Substitutions in an antibody Fv directed at an HPt domain

The surface that this antibody Fv covered was mostly helical, with aliphatic and aromatic side chains lying among polar and acidic ones. It belonged to an HPt domain-containing protein from Parvularculaceae, of which the sequence below may be a single domain. All structures and effects described here were computed rather than measured, and real binding may differ.

Target: MALIDVHHLNQYVAGDRALRDEILAIYEQQVETWAEVLNPMANDTAWRDAAHALKGASRGVGAWEIGQICEEAEGMIGPEASLDDRADALNRLRDVVRATINEVRRLRQS

Starting Fv: VH: EVQLVESGGGLVQPGGSLRLSCAASGFPISVLNMSWVRQAPGKGLEWVSVIFNDGSTNYADSVKGRFTISRHNSKNTLYLQMNSLRAEDTAVYYCARDIWGNFVWGQGTTVTVSS VL: DIVMTQSPSFLSASVGDRVTITCRASQGVYPMVAWYQQKPGKAPKLLIYAAKNLKSGVPSRFSGSGSGTEFTLTISSLQPEDFATYYCQQTFDTSRLTFGQGTKLEIK

Predicted structure:
């Protein structure tokens, strides 16, 4: 699975390199921020809202795997949700986020 | 080049309706979030509504139930239907390309609600 | 809603001055703040996103800083074309965006 679906992103920007780079620059800040905000110890509203925000941003640029992990994380609320489930989701997310940020930077340079 | 051109503003009586249009060029509106923001005479900026790329919407409390944001993807046009207008709705209305709150703005269209 | 409070509301300065405008959020918004410039009769223009990142084409005399609840916009050497109203905006809650009340910067 590609870290960023470039076909989706290219449709987004209609081939405009400057727009693509603008969107990717903003996405880099989005993903860094929301990954920092996700905290397994947070209340349900804070956890859900952070996962939801990162999901939306990621699906916008074609970062489908981050979007999927965040969809799973978004549901980890209520009396049955556990710290372990949230920590596991965050661990999976961290690896993909780091790789995705590197890919965003590479795309902006190419 | 990104361009946003609003139209449909004018003078309307309280309780009346107007439909604002925003013709976009340089990007497809269907893939980005789009927002409306207004600025009353001599006042600051007030966010009004967003339509997300997935089609879901949200509204400021001051307009909820009276205003409807929509889009026509093949015309690349954003709309704001404004019903039950009040004097406090008097403003310049801007449409905006919304990349997670980072806006590119149109030039605005003026709505005046007055008896 | 997240309240954004700017200070000062009004600032008078001379060409060449260093100018700082402050924006405070009613809750933590991390670096998710944008800054806009608006000249009379014109639409706002994005200057800075995510607190510190200059939009392409914005002069390097503009800079931003901050995280959490306090943010600043700085103009290092004021030029005649910089006289405008400046707005901060939180971009943390993208479903309910909010703006500061604005800072009007005038020539002394």
């Amino acid at each position: 699975m590609a870290l960023i679906d470039v076909h989706h992103l290219n449709q987004y920007v209609a081939g405009d390199r400057a727009l693509r780079d603008e969107i990717l620059a903003i996405y880099e800040q989005q993903v860094e921020t929301w990954a920092e905000v996700l905290n397994p110890m947070a209340n349900d509203t804070a956890w859900r809202d952070a996962a939801h925000a990162l999901k939306g941003a990621s699906r916008g640029v074609g970062a489908w795997e981050i979007g999927q992990i965040c969809e799973e994380a978004e549901g980890m609320i209520g009396p049955e949700a556990s710290l372990d489930d949230r920590a596991d989701a965050l661990n999976r997310l961290r690896d993909v986020v780091r790789a995705t940020i590197n890919e965003v930077r590479r795309l902006r340079q190419s | 080049e990104v361009q946003l051109v609003e139209s449909g503003g004018g003078l309307v009586q309280p309780g009346g309706s107007l439909r604002l249009s925003c013709a976009a060029s340089g990007f497809p509106i269907s893939v980005l979030n789009m927002s409306w923001v207004r600025q009353a005479p001599g006042k600051g900026l007030e966010w009004v509504s967003v339509i997300f790329n997935d089609g879901s919407t949200n509204y400021a409390d001051s307009v909820k139930g009276r205003f409807t944001i929509s889009r026509h993807n093949s015309k690349n046009t954003l709309y704001l239907q404004m019903n039950s207008l009040r004097a406090e709705d008097t403003a310049v209305y801007y449409c905006a390309r919304d990349i997670w709150g980072n806006f590119v703005w149109g030039q605005g269209t003026t709505v005046t609600v007055s008896s | 809603d997240i309240v954004m409070t700017q200070s000062p509301s009004f600032l008078s300065a001379s060409v060449g001055d260093r100018v700082t405008i402050t924006c405070r959020a009613s809750q933590g918004v991390y670096p998710m703040v944008a800054w806009y410039q608006q000249k009379p009769g014109k639409a706002p223009k994005l200057l800075i996103y995510a607190a510190k990142n200059l939009k392409s084409g914005v002069p390097s005399r503009f800079s931003g800083s901050g995280s959490g609840t306090e943010f600043t916009l700085t103009i290092s050497s004021l030029q005649p074309e910089d006289f405008a109203t400046y707005y901060c905006q939180q971009t943390f809650d993208t479903s309910r965006l909010t703006f500061g009340q604005g800072t009007k910067l005038e020539i002394k």

Residues were numbered sequentially along each chain, not by an antibody scheme. Each trial applied substitutions to the baseline, the best design up to that point.

Trial 1 put leucine in place of heavy-chain Pro28, which grazed target Gln11 and Tyr12 from CDR-H1, and glycine in place of heavy-chain Asn102, which rested against target Ile26 from CDR-H3. With both applied, predicted binding was greatly reduced. No reliable bound arrangement emerged. Removing a proline and adding a glycine may each have loosened a loop, but their effects could not be separated.

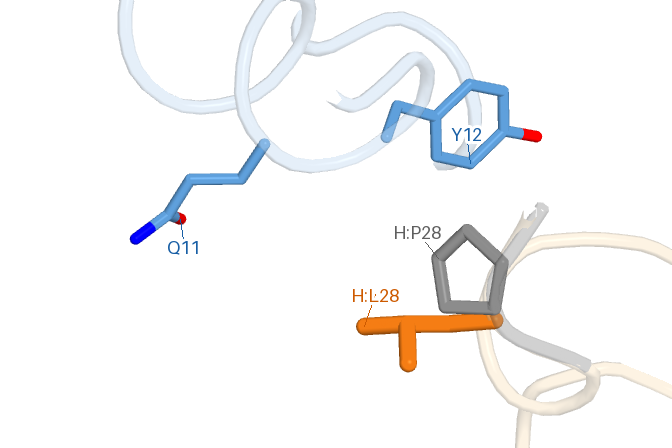
Leucine (orange) in place of heavy-chain Pro28 (gray), overlaid on the earlier pose, with target Gln11 and Tyr12 (blue). Throughout, dashed lines are the polar contacts of just the one model drawn; some don't hold up in repeat predictions, and the text doesn't count them.

Trial 2 put serine in place of heavy-chain Phe52, a CDR-H2 residue without lasting target contact, and phenylalanine in place of heavy-chain Trp100, which reached from CDR-H3 to target Ile26, Tyr27, Gln30, Ala57 and Val61. This variant was expected to bind far less tightly than the baseline. It could not be placed with confidence. Shrinking so well-surrounded a ring was a plausible cause, though the serine may have contributed.

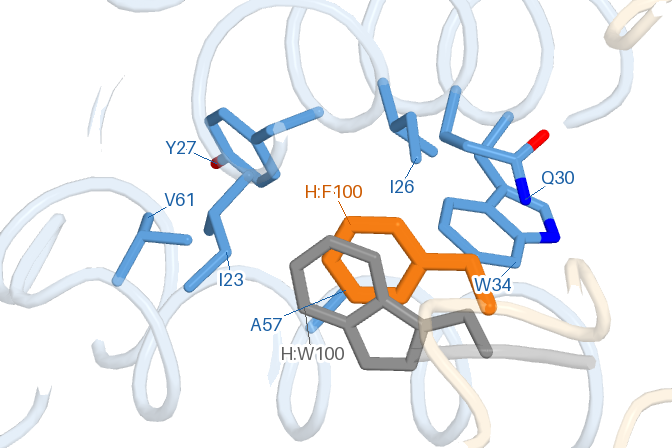
Phenylalanine in place of heavy-chain Trp100, with target Ile26, Tyr27, Gln30, Ala57 and Val61.

Trial 3 put proline in place of heavy-chain Arg97, a CDR-H3 residue salt-bridged to target Glu22, and tyrosine in place of light-chain Lys55, which brushed the same glutamate from CDR-L2. The computed change in binding was a large decrease, and the complex was left undefined. Proline restricts the backbone and may have distorted CDR-H3, so the result did not show that the salt bridge was needed.

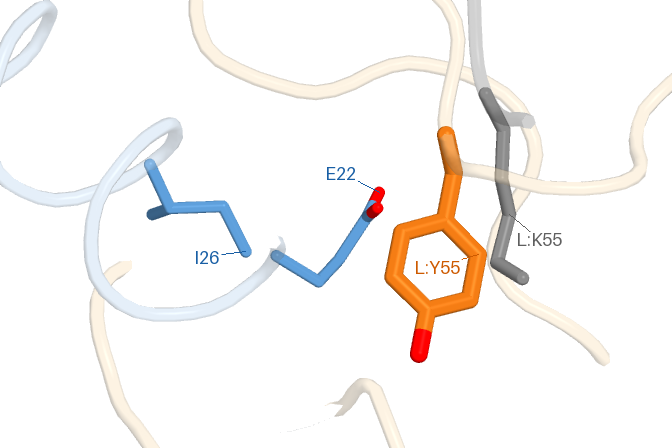
Tyrosine in place of light-chain Lys55, with target Glu22 and Ile26.

Trial 4 put valine in place of heavy-chain Ile29 in CDR-H1 and isoleucine in place of light-chain Val29 in CDR-L1. Neither original residue touched the target consistently. In the model, the pair seemed inconsequential for binding, and the baseline stayed. The new residues also lacked steady contacts, which probably explained the tolerance, although light-chain Met32 lost its packing against target Gln30.

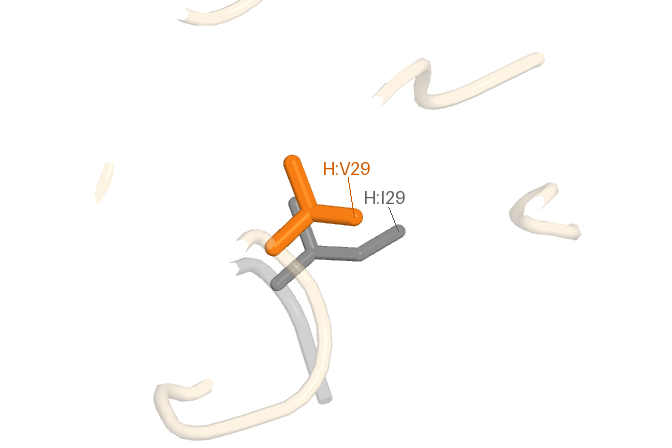
Valine in place of heavy-chain Ile29, with no target residue near enough to draw.

Trial 5 put phenylalanine in place of light-chain Tyr30, which lay against target Thr33 and Val37 from CDR-L1. Against the target, this made for a far worse predicted binder, with no dependable pose. Only a hydroxyl had been removed, suggesting that this group mattered, but the packing contacts did not explain why.

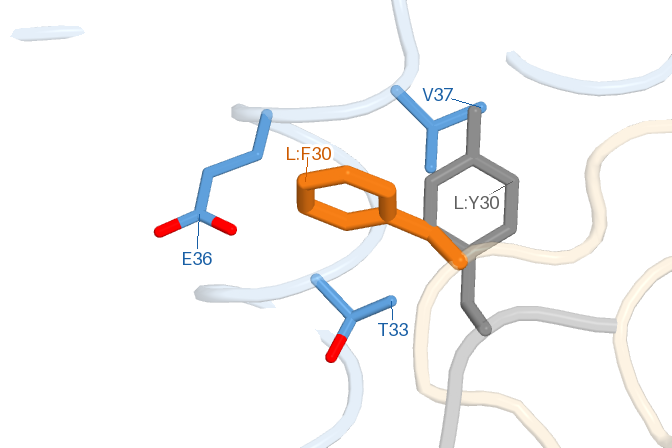
Phenylalanine in place of light-chain Tyr30, with target Thr33, Glu36 and Val37.

Trial 6 put serine in place of heavy-chain Asn102, the CDR-H3 neighbor of target Ile26. The modelled interface was much less stable afterward, and its geometry was uncertain. Asparagine's particular shape and amide may have supported the loop. The result also suggested that losing this residue could have sufficed in trial 1.

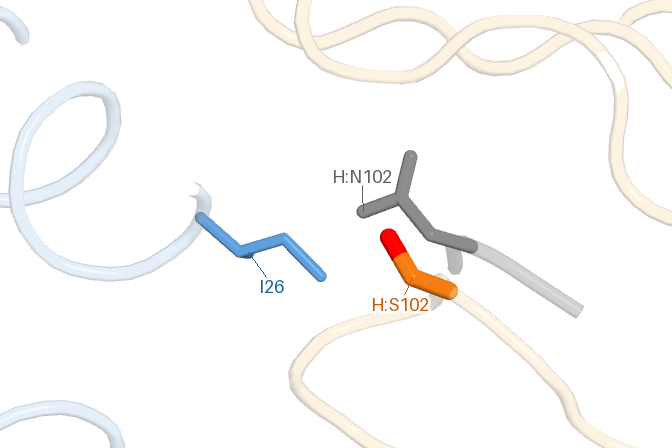
Serine in place of heavy-chain Asn102, with target Ile26.

Trial 7 put phenylalanine in place of heavy-chain Leu32, which met target Tyr12 from CDR-H1, and methionine in place of light-chain Tyr30, which covered target Thr33 and Val37. With these applied, predicted binding fell sharply, and no trustworthy complex resulted. Losing the tyrosine was a likely cause given trial 5, though crowding by the new phenylalanine could not be excluded.

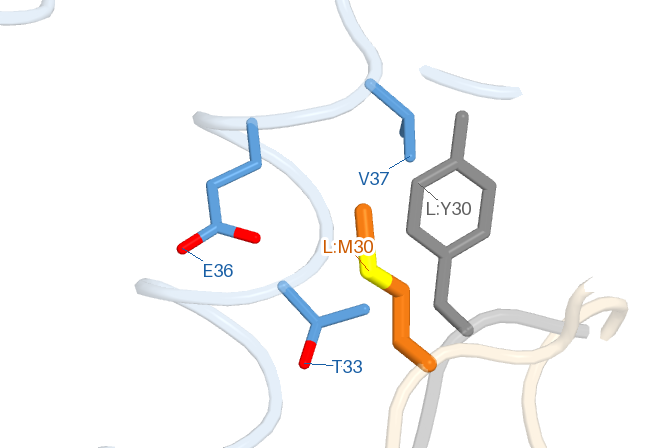
Methionine in place of light-chain Tyr30, with target Thr33, Glu36 and Val37.

Trial 8 put isoleucine in place of heavy-chain Val31, which held target Tyr12 from CDR-H1 through packing and a backbone hydrogen bond, and serine in place of heavy-chain Asn53, which skimmed target Gly60 from CDR-H2. The variant was expected to bind about as tightly as the baseline and was not kept. The isoleucine reached target Tyr12 and Val13 without the hydrogen bond, the serine made no lasting contact, and light-chain Tyr49 gained target Gln29. Gains and losses may have cancelled.

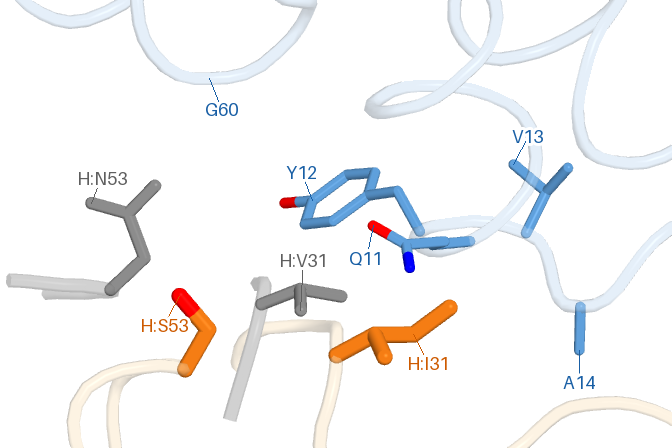
Isoleucine and serine in place of heavy-chain Val31 and Asn53, with target Tyr12, Val13 and Gly60.

Trial 9 put methionine in place of heavy-chain Val31, beside target Tyr12, and tyrosine in place of heavy-chain Arg97, the partner of target Glu22. The computed change in binding was an increase, and this variant became the baseline. The methionine packed against target Tyr12 without the hydrogen bond, while the new tyrosine had no steady contact. Light-chain Tyr49 gained target Gln29, and light-chain Met32 lost target Gln30. These contacts neither explained the improvement nor singled out one substitution, but the salt bridge appeared dispensable.

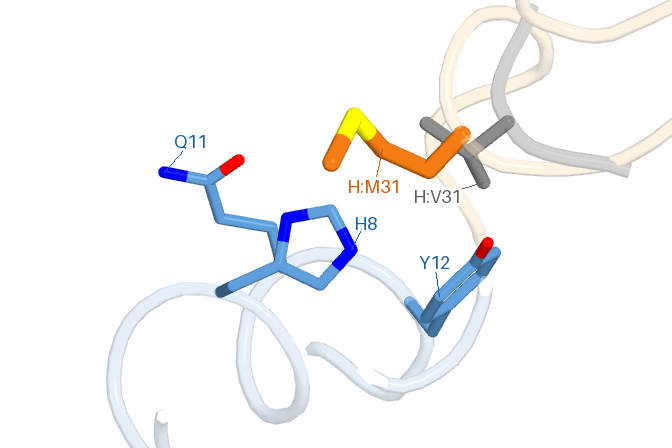
Methionine in place of heavy-chain Val31, with target His8, Gln11 and Tyr12.

Trial 10 put tyrosine in place of heavy-chain Asn53, which lightly touched target Gly60. The substitution seemed to make little difference to predicted binding and was not retained. The ring only grazed target Gly56 and Arg59, while light-chain Tyr49 lost target Ala25. This position probably lay too near the rim to contribute much.

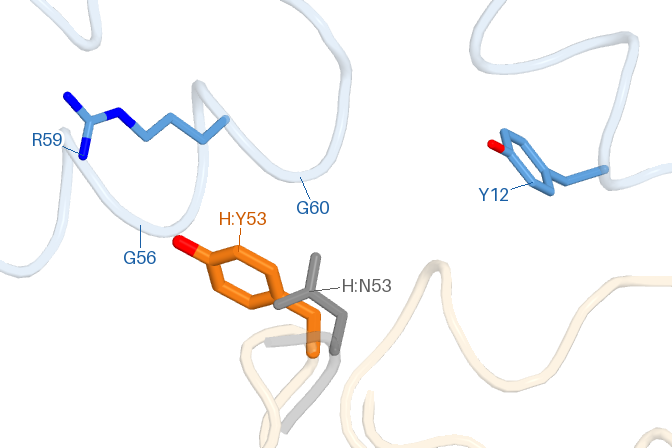
Tyrosine in place of heavy-chain Asn53, with target Gly56, Arg59 and Gly60.

Trial 11 put aspartate in place of light-chain Ala50, which sat against target Gln29 from CDR-L2. This made for a worse predicted binder. The aspartate kept the same contact, so the cost may have come from partly burying a charge without a compensating partner.

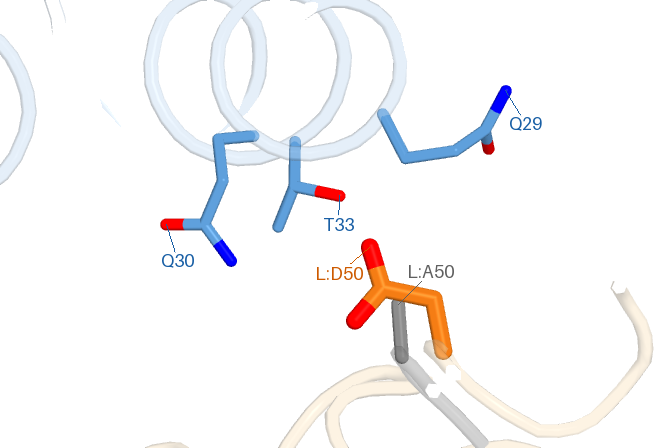
Aspartate in place of light-chain Ala50, with target Gln29, Gln30 and Thr33.

Trial 12 put phenylalanine in place of both heavy-chain Trp100, nestled around target Tyr27 and Val61, and light-chain Pro31, which pressed on target Thr33 from CDR-L1. The resulting interface was predicted to be far less stable. The heavy-chain phenylalanine kept tryptophan's partners, while the light-chain one scarcely reached target Thr33. Poorer filling by the smaller ring, an altered CDR-L1, or both could have been responsible.

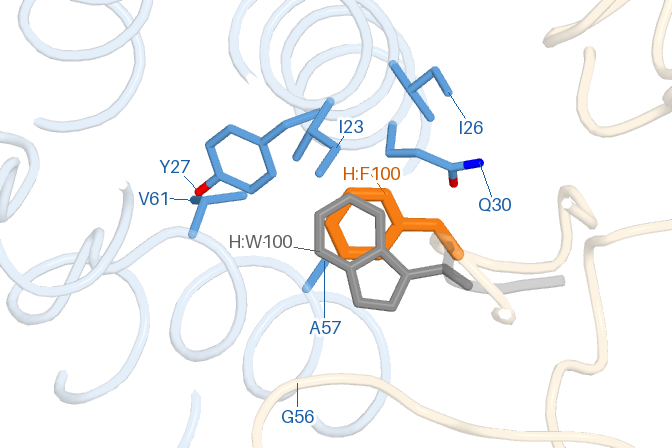
Phenylalanine in place of heavy-chain Trp100, with target Ile26, Tyr27, Gln30, Ala57 and Val61.

Trial 13 put lysine in place of light-chain Tyr49, a framework residue spanning target Ala25, Ile26 and Gln29. With lysine there, modelled binding was reduced. Of those partners it kept only Ile26. Light-chain Tyr30 lost target Val37 and light-chain Asn53 lost target Gln29, although light-chain Met32 regained target Gln30. A flexible, charged chain probably covered this helix less well than a flat ring.

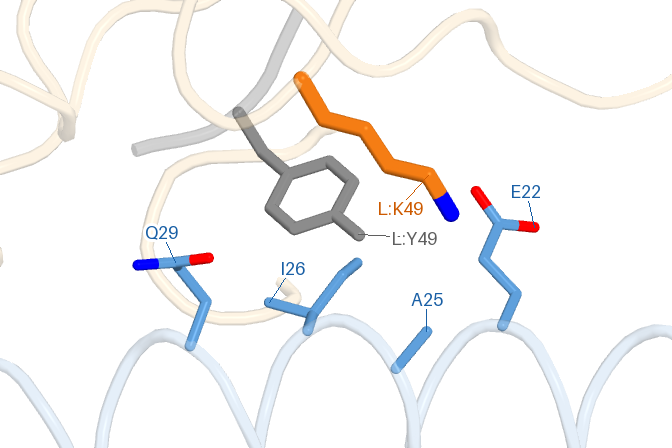
Lysine in place of light-chain Tyr49, with target Glu22, Ala25, Ile26 and Gln29.

Trial 14 put tryptophan in place of heavy-chain Met31, which leaned on target Tyr12. Taken alone, this substitution was expected to tighten binding, and it entered the baseline. The tryptophan packed against target Leu9, Tyr12, Val13 and Ile23 and hydrogen-bonded to the backbone of target Gly60. Heavy-chain Glu1 also gained a backbone hydrogen bond to target Asp16. The indole likely suited this site by filling a hydrophobic recess while offering a hydrogen-bond donor.

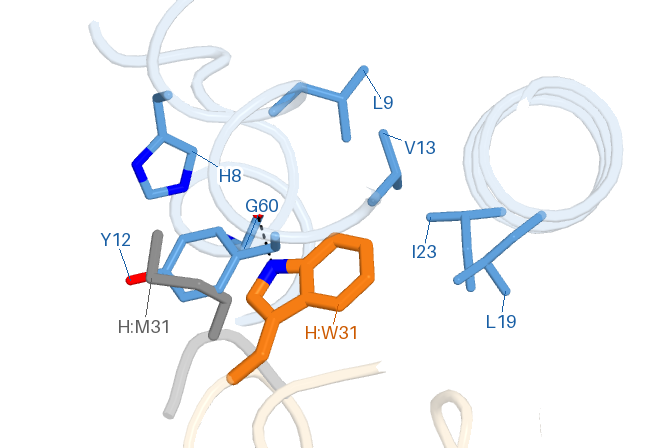
Tryptophan in place of heavy-chain Met31, with target Leu9, Tyr12, Val13, Ile23 and Gly60.

Trial 15 put phenylalanine alone in place of heavy-chain Trp100, which still contacted target Ile26, Tyr27, Gln30, Ala57 and Val61. Computed binding showed a large decrease. The phenylalanine kept those partners and even added target Ile23 and a backbone hydrogen bond to target Gln30, while heavy-chain Glu1 lost its bond to target Asp16. The contacts did not account for so large a drop, but tryptophan's larger ring presumably filled the site more snugly.

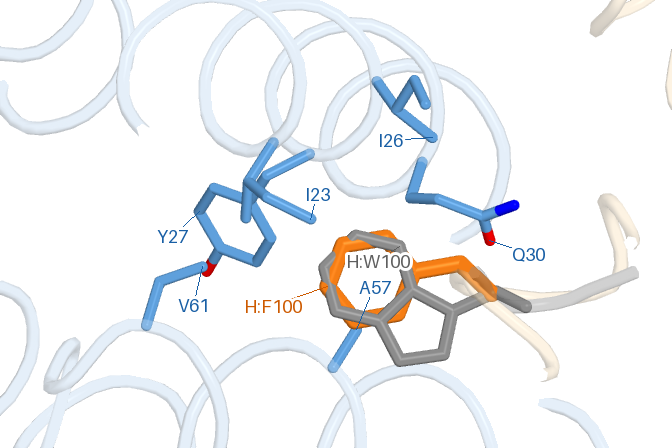
Phenylalanine in place of heavy-chain Trp100, with target Ile23, Ile26, Tyr27, Gln30, Ala57 and Val61.

Trial 16 put tyrosine in place of heavy-chain Asn102, which by now only brushed target Ile26. Placed in the baseline, it seemed strongly unfavorable to predicted binding, even though the ring packed against that isoleucine. Since smaller and larger replacements had both fared badly, asparagine probably mattered more for loop shape than for direct contact.

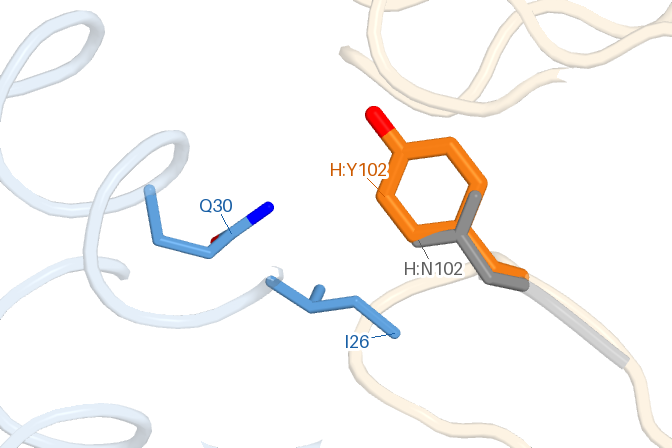
Tyrosine in place of heavy-chain Asn102, with target Ile26 and Gln30.

Trial 17 put phenylalanine in place of heavy-chain Tyr97, which grazed target Leu19 and Ile23, and valine in place of light-chain Pro31, now in faint contact with target Thr33. Together they made for a better predicted binder, and both were kept. The phenylalanine just reached target Leu19 and the valine just reached target Thr33, while light-chain Met32 gained packing against target Trp34. Subtle loop adjustments may have helped, but neither substitution could be credited alone.

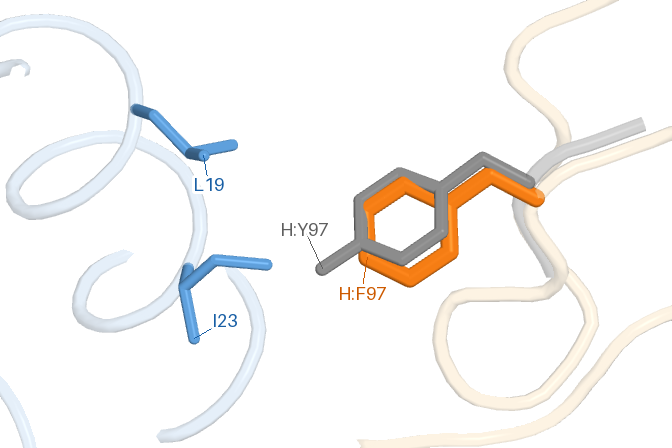
Phenylalanine in place of heavy-chain Tyr97, with target Leu19 and Ile23.

The best design overall carried tryptophan in place of heavy-chain Val31, phenylalanine in place of heavy-chain Arg97 and valine in place of light-chain Pro31. It was predicted to bind far better than the starting Fv, with a confidently modelled interface.

Final Fv: VH: EVQLVESGGGLVQPGGSLRLSCAASGFPISWLNMSWVRQAPGKGLEWVSVIFNDGSTNYADSVKGRFTISRHNSKNTLYLQMNSLRAEDTAVYYCAFDIWGNFVWGQGTTVTVSS VL: DIVMTQSPSFLSASVGDRVTITCRASQGVYVMVAWYQQKPGKAPKLLIYAAKNLKSGVPSRFSGSGSGTEFTLTISSLQPEDFATYYCQQTFDTSRLTFGQGTKLEIK

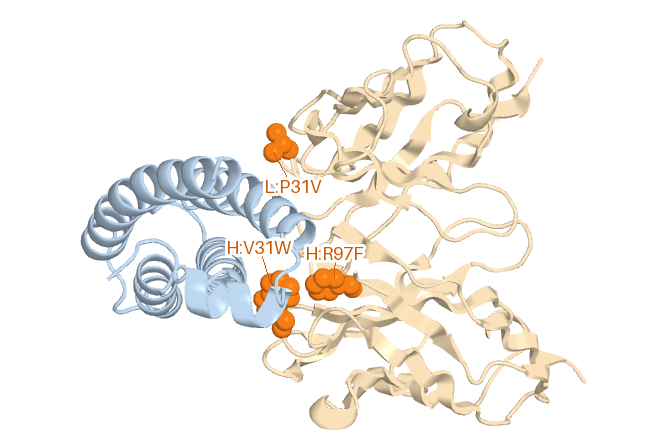
The whole final complex, with the target pale blue, the binder pale orange and side chains that differ from the start as orange spheres.

For this target, the predictions favored large aromatic side chains against the helices. Tryptophan was preferred at heavy-chain position 31, between target Tyr12, Ile23 and Gly60, and at heavy-chain position 100, among target Ile26, Tyr27 and Val61. Tyrosine was preferred at light-chain position 30, over target Thr33 and Val37, and at light-chain position 49, over target Ala25, Ile26 and Gln29. Heavy-chain Ile99 and light-chain Phe92 added hydrophobic packing but were never varied. Around these contacts, the predictions favored keeping heavy-chain Asn102 and accepted an aromatic residue at heavy-chain position 97 without the salt bridge. They argued against shrinking heavy-chain Trp100, removing the hydroxyl of light-chain Tyr30, or introducing charge as lysine at light-chain position 49 or aspartate at light-chain position 50.